Substitutions in a nanobody against a bacterial phosphotransferase

The starting design is a 118-residue nanobody modelled against a bacterial phosphoenolpyruvate--glycerone phosphotransferase. Structures and outcomes alike are predictions, with no laboratory measurement of affinity behind them.

Target: MFKKENSYSKIKKIMKSIVKELEEKRDYLNRLDGEIGDGDHGRTITNAFKKAQEVLLESESGREDEARLSCENADLGTLLKGIGRTIAFSTGAAAGPLYGTAFIEAGKATEGKEELQLEDWAKLTEAAEAGIIKRGRGKVGEKTMLDTLHPMVEALKEMLAQNKPLKEALRRAKEAAREGMESTREMVSKRGRSSRLGERTKGHIDPGAASTYYIIEAIIGTCLQIW

Starting nanobody: EVQLVESGGGLVQPGGSLRLSCTASGMTSNLYIMGWYRQAPGNQRELAATIFSDGGTNYADSVKGRFTISRDKNTVYLQMNSLKPEDTAVYYCHLDQLINFFRPEEYWGQGTQVTVSS

Predicted starting complex, target first:
């Protein structure tokens, strides 16, 4: 029987799982990106999350400045915002600011929370989606990370409306995210240079959609194990 | 204490070039973003170009291909070629460094005027 863990301990476990999953998928994500882009998506996102993990660990204890919080005492929302900022600082690639924004908005939606109920999950994921839309100006159906994230948001809202247990809702949300990722295989890219290729962009899962799924899988998988 | 010292602004004709520089002193973090924002009269300040501590760069669409940001140690340069009247603005050097997990620290230069006019 686990004792109640503080938010820092939970976030450390989540970040460890994310980094592990991204390291395992790095070459695959690079290959997906190589079909349409620069071929470095896996490396770029893995390094950003590794840097966020490093800074999180380096900040465990507070510094001499008593006006500053230590990670050991921070609430979940504050920790998520810090992760988002660090990701956004870690790379100039477009996906970095988008993931950074997602974590910052999730952190704003969970300020003051120690435990997350199903309603909190629906709210934080909806806030993350809204932030990505605003920053990236993309839409669902355009072969992007939103195609992974949106089905998960809708699944959580549906499960909340049906008053389903949290663990069942998280499992459904993970599956919805996977279905969203896989659906990008049949989409035609409508943005950037690849939009000139038209139908030839079909047949490849979007690298951003894939990395988003692996991050979601790691988060939910960890939460199901420790909660 | 971080200080940003800018130089290089001025008046040029359309199609001309300018090179802005900004030197940062007192930096305490190896995780940072430096760059240039610009503000035309009546508009909000907007990003022109940034360079990350790892060397990665980003550009606003309106300047891509014409502006080049680069870094030599603590000095960041913005080479502005093929200047247009719409590039007329005050250009601000910007440093955003992550000192710890909870608090980024932003610093701005005093601004330097770039005017592109006949």
């Amino acid at each position: 029987m686990f004792k109640k863990e503080n938010s820092y301990s939970k976030i450390k476990k989540i970040m460890k799982s994310i980094v592990k999953e991204l390291e395992e998928k790095r070459d695959y994500l690079n290959r997906l990106d190589g079909e349409i882009g620069d071929g470095d998506h896996g490396r770029t996102i893995t390094n950003a999350f590794k840097k966020a993990q490093e800074v999180l660990l380096e900040s465990e204890s507070g510094r001499e400045d008593e006006a500053r919080l230590s990670c050991e005492n921070a609430d979940l929302g504050t920790l998520l915002k810090g992760i988002g900022r660090t990701i956004a600082f870690s790379t100039g690639a477009a996906a970095g600011p988008l993931y950074g924004t997602a974590f910052i908005e999730a952190g704003k939606a969970t300020e003051g929370k120690e435990e997350l109920q199903l309603e909190d999950w629906a709210k934080l994921t909806e806030a993350a989606e809204a932030g990505i839309i605003k920053r990236g100006r993309g839409k669902v159906g355009e072969k992007t990370m939103l195609d992974t994230l949106h089905p998960m948001v809708e699944a959580l809202k549906e499960m909340l409306a049906q008053n389903k247990p949290l663990k069942e809702a998280l499992r459904r949300a993970k599956e919805a995210a996977r279905e969203g990722m896989e659906s990008t295989r049949e989409m035609v890219s409508k943005r950037g240079r690849s939009s000139r290729l038209g139908e030839r962009t079909k047949g490849h899962i979007d690298p951003g959609a894939a990395s988003t799924y692996y991050i979601i899988e790691a988060i939910i998988g960890t939460c199901l194990q420790i909660w | 204490e971080v200080q940003l010292v800018e130089s290089g602004g001025g008046l040029v004709q359309p199609g001309g070039s300018l090179r802005l520089s900004c030197t940062a002193s007192g930096m305490t973090s190896n995780l940072y973003i430096m760059g240039w924002y610009r503000q035309a009269p009546g508009n909000q300040r907007e990003l022109a170009a940034t360079i990350f501590s790892d060397g990665g760069t980003n550009y606003a669409d309106s300047v891509k291909g014409r502006f080049t940001i680069s870094r030599d140690k603590n000095t960041v340069y913005l080479q502005m070629n093929s200047l247009k009247p719409e590039d007329t603005a005050v250009y601000y050097c910007h440093l955003d460094q992550l000192i710890n997990f909870f608090r980024p620290e932003e610093y701005w230069g005093q601004g330097t005027q770039v005017t592109v006019s006949s």

Residues are numbered sequentially along each chain, not by an antibody scheme. The nanobody sits across a helical surface and its neighboring loops. Its L31 and I33 in CDR1, F52 in CDR2, and D96, L98 and P104 in CDR3 gather around the target's F89. On one side, binder N58 hydrogen bonds to the backbone of target G92. On the other, binder F101 lies against a largely hydrophobic patch that includes target V55, L56, G82 and I83, while binder F102 rests on the target's L69, S70, C71, A74 and T78.

Each round makes substitutions in the nanobody and compares the outcome with the parent, the best design so far.

Round 1. What happens with F52->Y in CDR2 and F101->L in CDR3?

Result: Predicted affinity increases, and both substitutions enter the parent. Y52 adds a hydroxyl to the ring and keeps the same target neighbors, F89, T91 and G92. The smaller L101 still covers target V55, L56, G82 and I83, but gives up C71, L79 and, in this model, a backbone hydrogen bond to R85. Leucine may fit this patch more comfortably, but the contacts do not explain the gain, and neither substitution can be credited alone.

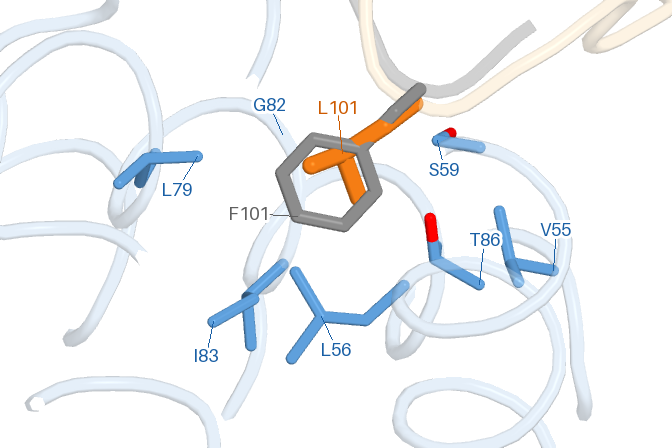
F101->L is shown near target V55, L56, G82 and I83, with the old side chain gray, the new one orange and target residues blue. The close-ups each come from a single predicted structure, whose polar contacts are dashed; the text goes by what most predictions agree on, which may be fewer bonds.

Round 2. How does N58->L in CDR2 fare?

Result: Computed binding goes down, so N58 stays. In this parent the asparagine only grazes target G92, and the leucine only grazes target R135. Little contact changes hands. One possible reading is that a polar amide suits the edge of the interface better than a hydrophobic group with nothing to bury itself against.

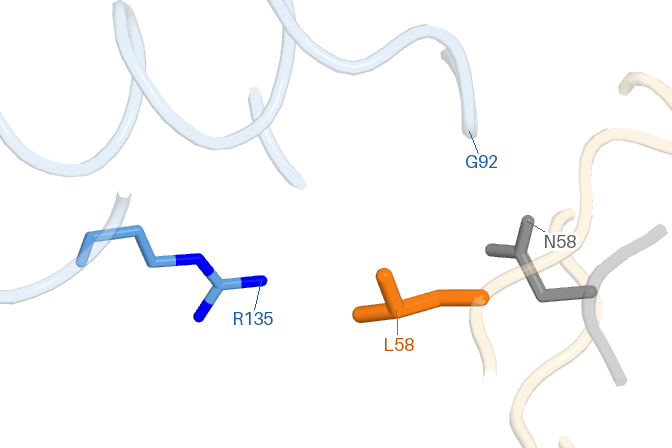
N58->L is shown with target G92 and R135.

Round 3. What follows from Y32->F in CDR1 together with N100->H in CDR3?

Result: The pair is predicted to be harmful and is dropped. Binder position 32 brushes target F89 with or without its hydroxyl. N100 lightly touches target V55 and S59, whereas the larger H100 settles against S59. Elsewhere, binder L101 gains target C71 and binder L31 loses target K51. This mixture of gains and losses points to no clear cause.

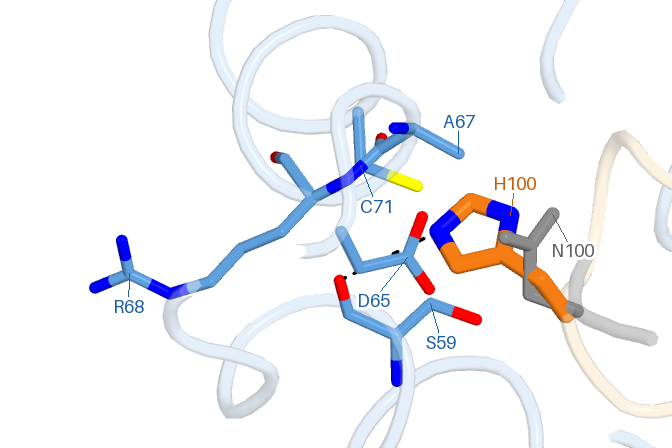
N100->H is shown near target S59, A67 and R68.

Round 4. What does Y52->I in CDR2 do?

Result: Predicted affinity decreases sharply, and the parent keeps Y52. The tyrosine spans target F89, T91 and G92, where a helix gives way to a loop, while isoleucine reaches only T91. Binder D54 also loses a hydrogen bond to T91, and binder L98 loses contact with target R85. A short, branched side chain seems unable to replace the broad face of the ring.

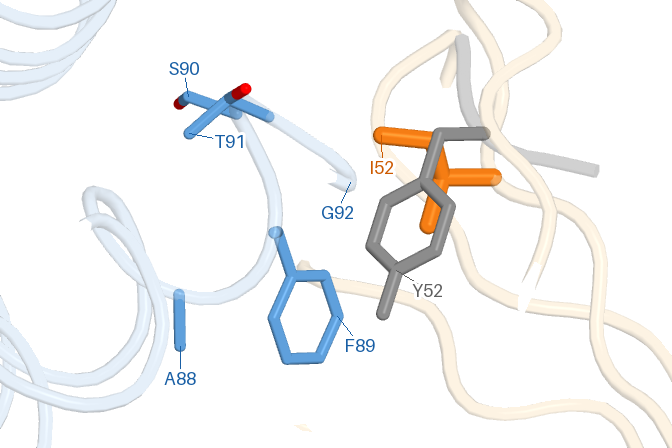
Y52->I is shown beside target F89, T91 and G92.

Round 5. What is the effect of L98->Y and L101->F, both in CDR3?

Result: Computed binding goes down a long way, and neither is kept. In the parent, L98 lies against target R85, T86 and F89, and L101 against V55, L56, G82 and I83. With both rings present, the nanobody cannot be placed reliably, so there are no new contacts to read. The starting design accommodates F101, which casts suspicion on Y98 or on the combined bulk, though this round cannot separate them.

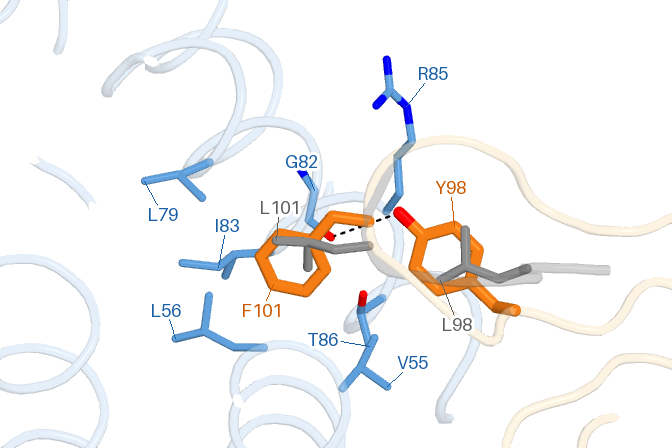
L98->Y and L101->F are shown with target V55, L56, I83, R85 and T86.

Round 6. How does Y52->L in CDR2 compare with the parent?

Result: This substitution is predicted to be very harmful, so Y52 remains. Leucine reaches the same target residues as tyrosine, F89, T91 and G92. Yet, as with isoleucine, the hydrogen bond from binder D54 to T91 disappears, along with the contact between binder L98 and target R85. Both aliphatic replacements suggest that a flat aromatic ring helps hold the surrounding interface in place, which merely touching the same residues does not achieve.

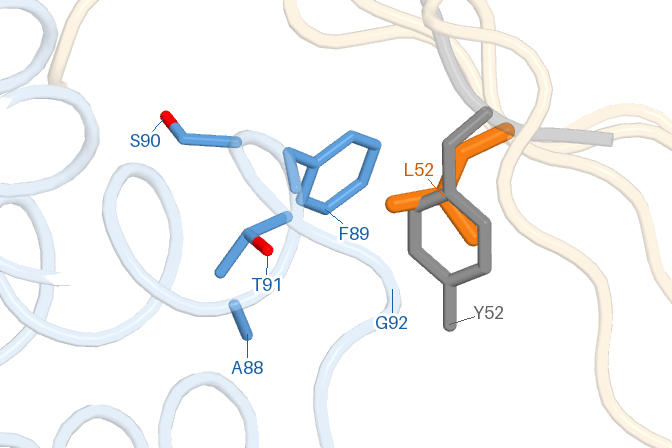
Y52->L is shown against target F89, T91 and G92.

Round 7. What comes of I33->S in CDR1?

Result: There is a large decrease in predicted affinity, and I33 is retained. The isoleucine presses against the ring of target F89, and with serine no dependable binding arrangement emerges. A small, polar side chain probably leaves a gap in the hydrophobic enclosure around that ring. A residue can evidently matter a great deal even when its reach across the target is narrow.

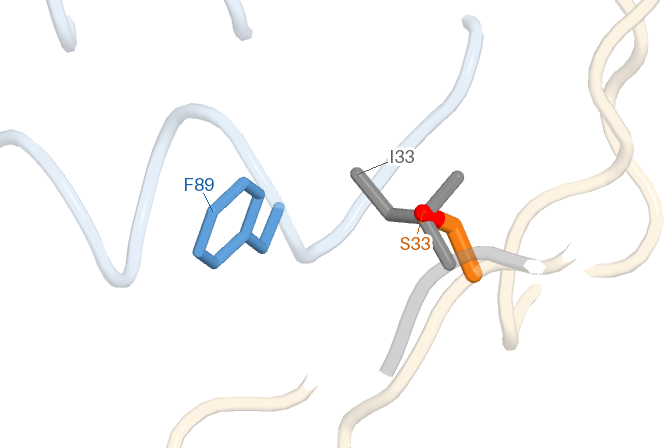
I33->S is shown next to target F89.

Round 8. What about I33->T in CDR1 combined with L98->I in CDR3?

Result: Computed binding goes down steeply, and the parent is unchanged. Threonine is branched like isoleucine but smaller and more polar, and it only skims target F89. I98 keeps target T86 and F89 but no longer meets R85, and binder L31 loses target K51. The weaker contact at position 33 agrees with the serine result, although the altered branching at position 98 may also contribute.

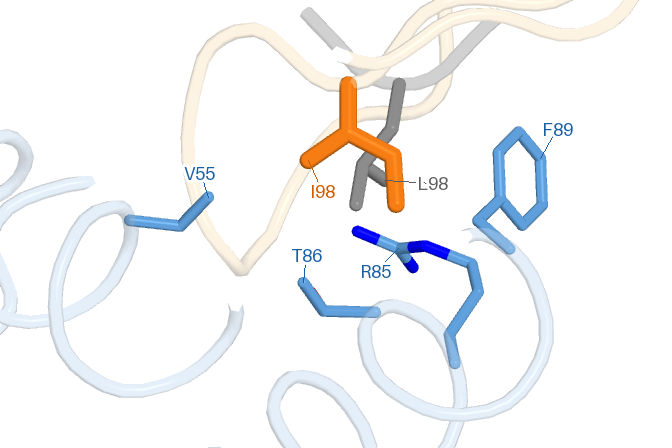
L98->I is shown among target R85, T86 and F89.

Round 9. How do D96->L and F102->Y in CDR3 perform together?

Result: They are predicted to be strongly harmful and are discarded. In the parent, D96 borders target F89, and F102 nestles among target S70, C71, A74, T78 and L79. The variant has no trustworthy position on the target. The added hydroxyl may be hard to accommodate, or the aspartate may support the shape of CDR3, but either explanation is conjecture.

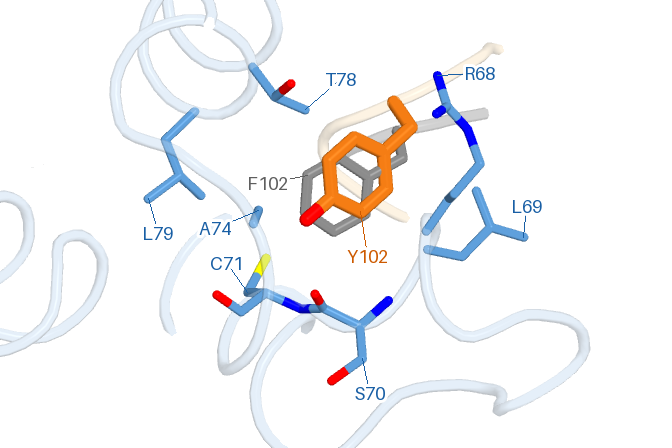
F102->Y is shown with target S70, C71, A74, T78 and L79.

Round 10. What does G56->T in CDR2 do?

Result: Computed binding goes up, and T56 is carried forward. Glycine makes no consistent contact with the target, whereas threonine rests against target G92 and hydrogen bonds to its backbone. Binder N58 also regains the hydrogen bond to that backbone seen in the starting design. Because G92 has no side chain, its backbone is accessible, and a short polar partner seems well suited to it.

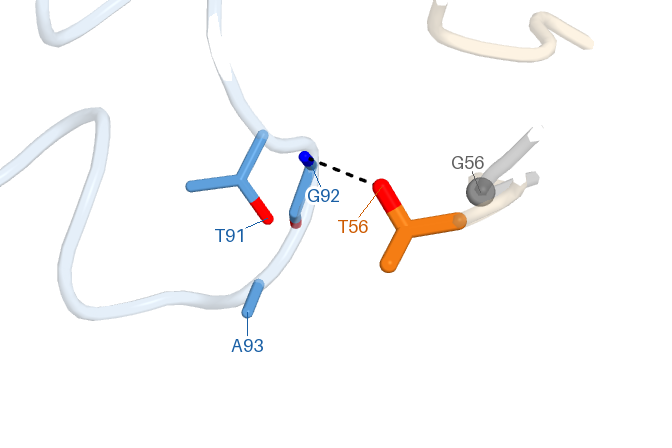
G56->T is shown beside target T91, G92 and A93.

Round 11. What happens with L101->N in CDR3?

Result: Predicted affinity decreases, so L101 stays. In this parent it covers target V55, L56, G82 and I83, and its backbone hydrogen bonds to target S59 and R85. Asparagine leaves all of these and only brushes target A67. Binder F102 shifts onto V55 and G82, abandoning target S70, T78 and L79. The patch appears to prefer a nonpolar occupant, and the neighboring ring moves in at the expense of its own site.

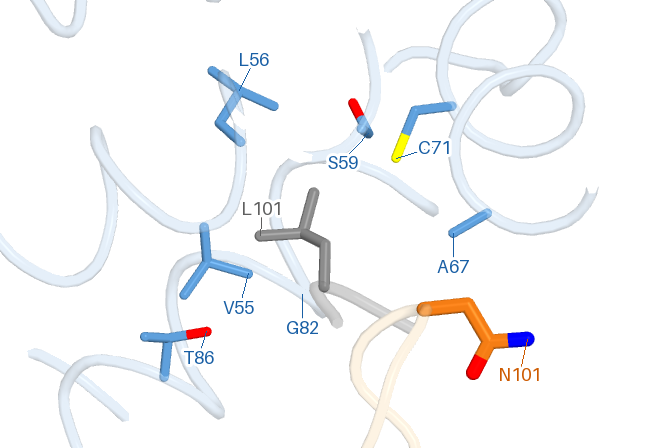
L101->N is shown with target V55, L56, A67 and G82.

Round 12. How does P104->V in CDR3 turn out?

Result: It is predicted to be helpful, and V104 joins the parent. At this stage the proline contacts only target R85, while valine meets both R85 and F89. Binder L98 additionally reaches target V55. Valine may fill the space beside F89 better, and releasing proline's constraint on the backbone may let the loop settle closer.

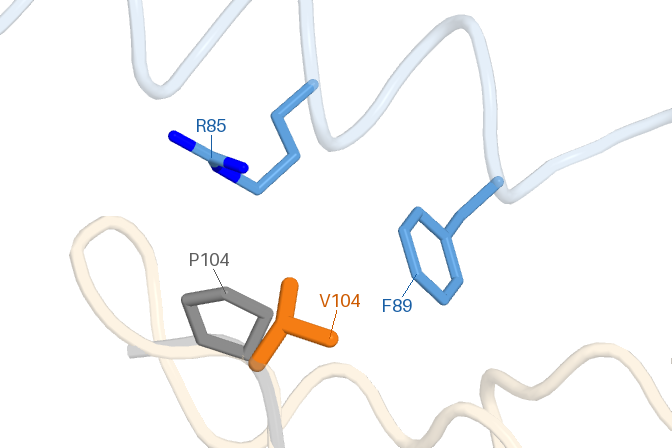
P104->V is shown near target R85 and F89.

Round 13. What is the outcome of D54->H with T56->V, both in CDR2?

Result: Predicted affinity decreases greatly, and both are rejected. D54 touches and hydrogen bonds to target T91, while histidine moves to target S90 and bonds to its backbone. Valine resembles threonine in shape and still touches target G92, but it lacks the hydroxyl and makes no hydrogen bond there. Binder N58 loses its bond to G92 too. Disruption of this polar network is the likely cause, though the blame cannot be divided between the substitutions.

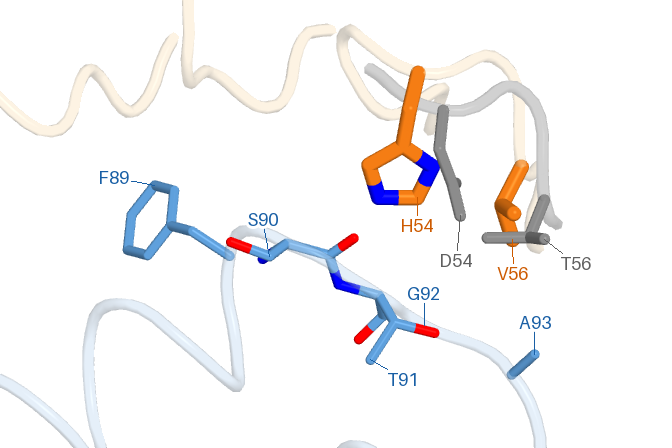
D54->H and T56->V are shown with target S90, T91 and G92.

Round 14. What follows from N58->Y in CDR2 plus N100->G in CDR3?

Result: Computed binding goes down, and the parent keeps both asparagines. Y58 gives up the hydrogen bond to the target's G92 backbone and finds no stable partner. G100 grazes target V55, as N100 does, and also T86. Nearby, binder L98 loses V55, binder L101 loses target I83, and binder F102 loses target S70. The missing bond, a loop loosened by glycine, or both could account for the decline.

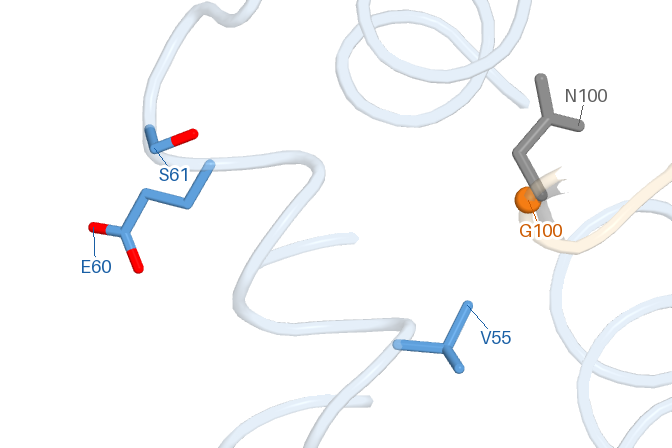
N100->G is shown with target V55, E60 and S61.

Round 15. What does L98->F in CDR3 do?

Result: The substitution is predicted to be harmful, so L98 remains. Phenylalanine touches the same target residues as leucine: V55, R85, T86 and F89. However, binder L101 loses target I83, and binder V104 loses R85. The larger ring may push its neighbors away from the helix. Together with the tyrosine and isoleucine variants, this suggests a site that is sensitive to both size and shape.

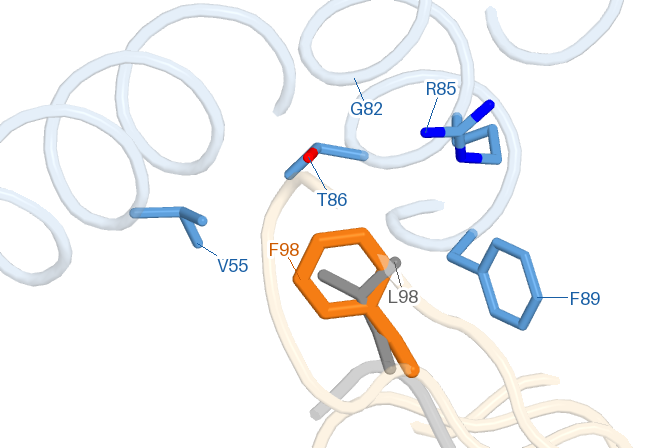
L98->F is shown among target V55, R85, T86 and F89.

Round 16. How does T56->D in CDR2 fare?

Result: Predicted affinity decreases, and T56 is kept. Aspartate preserves the contact and hydrogen bond with target G92 and adds a hydrogen bond to target T91. But binder D54 loses its own bond and contact with T91, so the new bond merely replaces an existing one. The nearby carboxylates may repel each other or compete for the same partner.

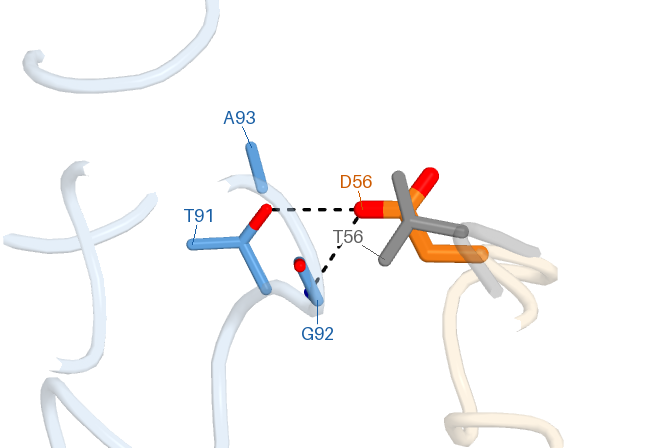
T56->D is shown with target T91, G92 and A93.

The best design overall is the one from round 12, which carries F52->Y, G56->T, F101->L and P104->V. Its predicted binding is far better than that of the starting design, and its interface is modelled with confidence.

Final nanobody: EVQLVESGGGLVQPGGSLRLSCTASGMTSNLYIMGWYRQAPGNQRELAATIYSDGTTNYADSVKGRFTISRDKNTVYLQMNSLKPEDTAVYYCHLDQLINLFRVEEYWGQGTQVTVSS

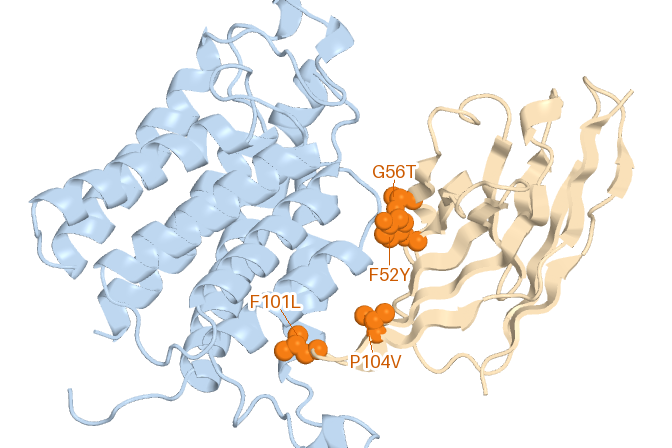
The whole final complex is shown with the target pale blue, the binder pale orange and the side chains that differ from the start as orange spheres.

Against this target, the predictions favor a close-fitting, largely hydrophobic enclosure around F89. On the binder, that means an aromatic ring at position 52, isoleucine at 33, leucine at 98 and valine at 104, with L31 and D96 alongside. They also favor a nonpolar residue such as leucine at binder position 101 for the target's V55, L56, G82 and I83. Binder F102 occupies the adjoining site near target C71, A74 and T78, and binder R103 forms a modelled salt bridge with target E66, although neither position is tested alone.

At the target's T91 and G92 loop, the predictions favor short polar side chains with distinct partners: binder D54 for T91, and binder T56 and N58 for the G92 backbone. They argue against aliphatic replacements at binder position 52, small polar residues at 33, rings at 98, asparagine at 101, hydrophobic residues at 58, and a second acidic side chain beside D54.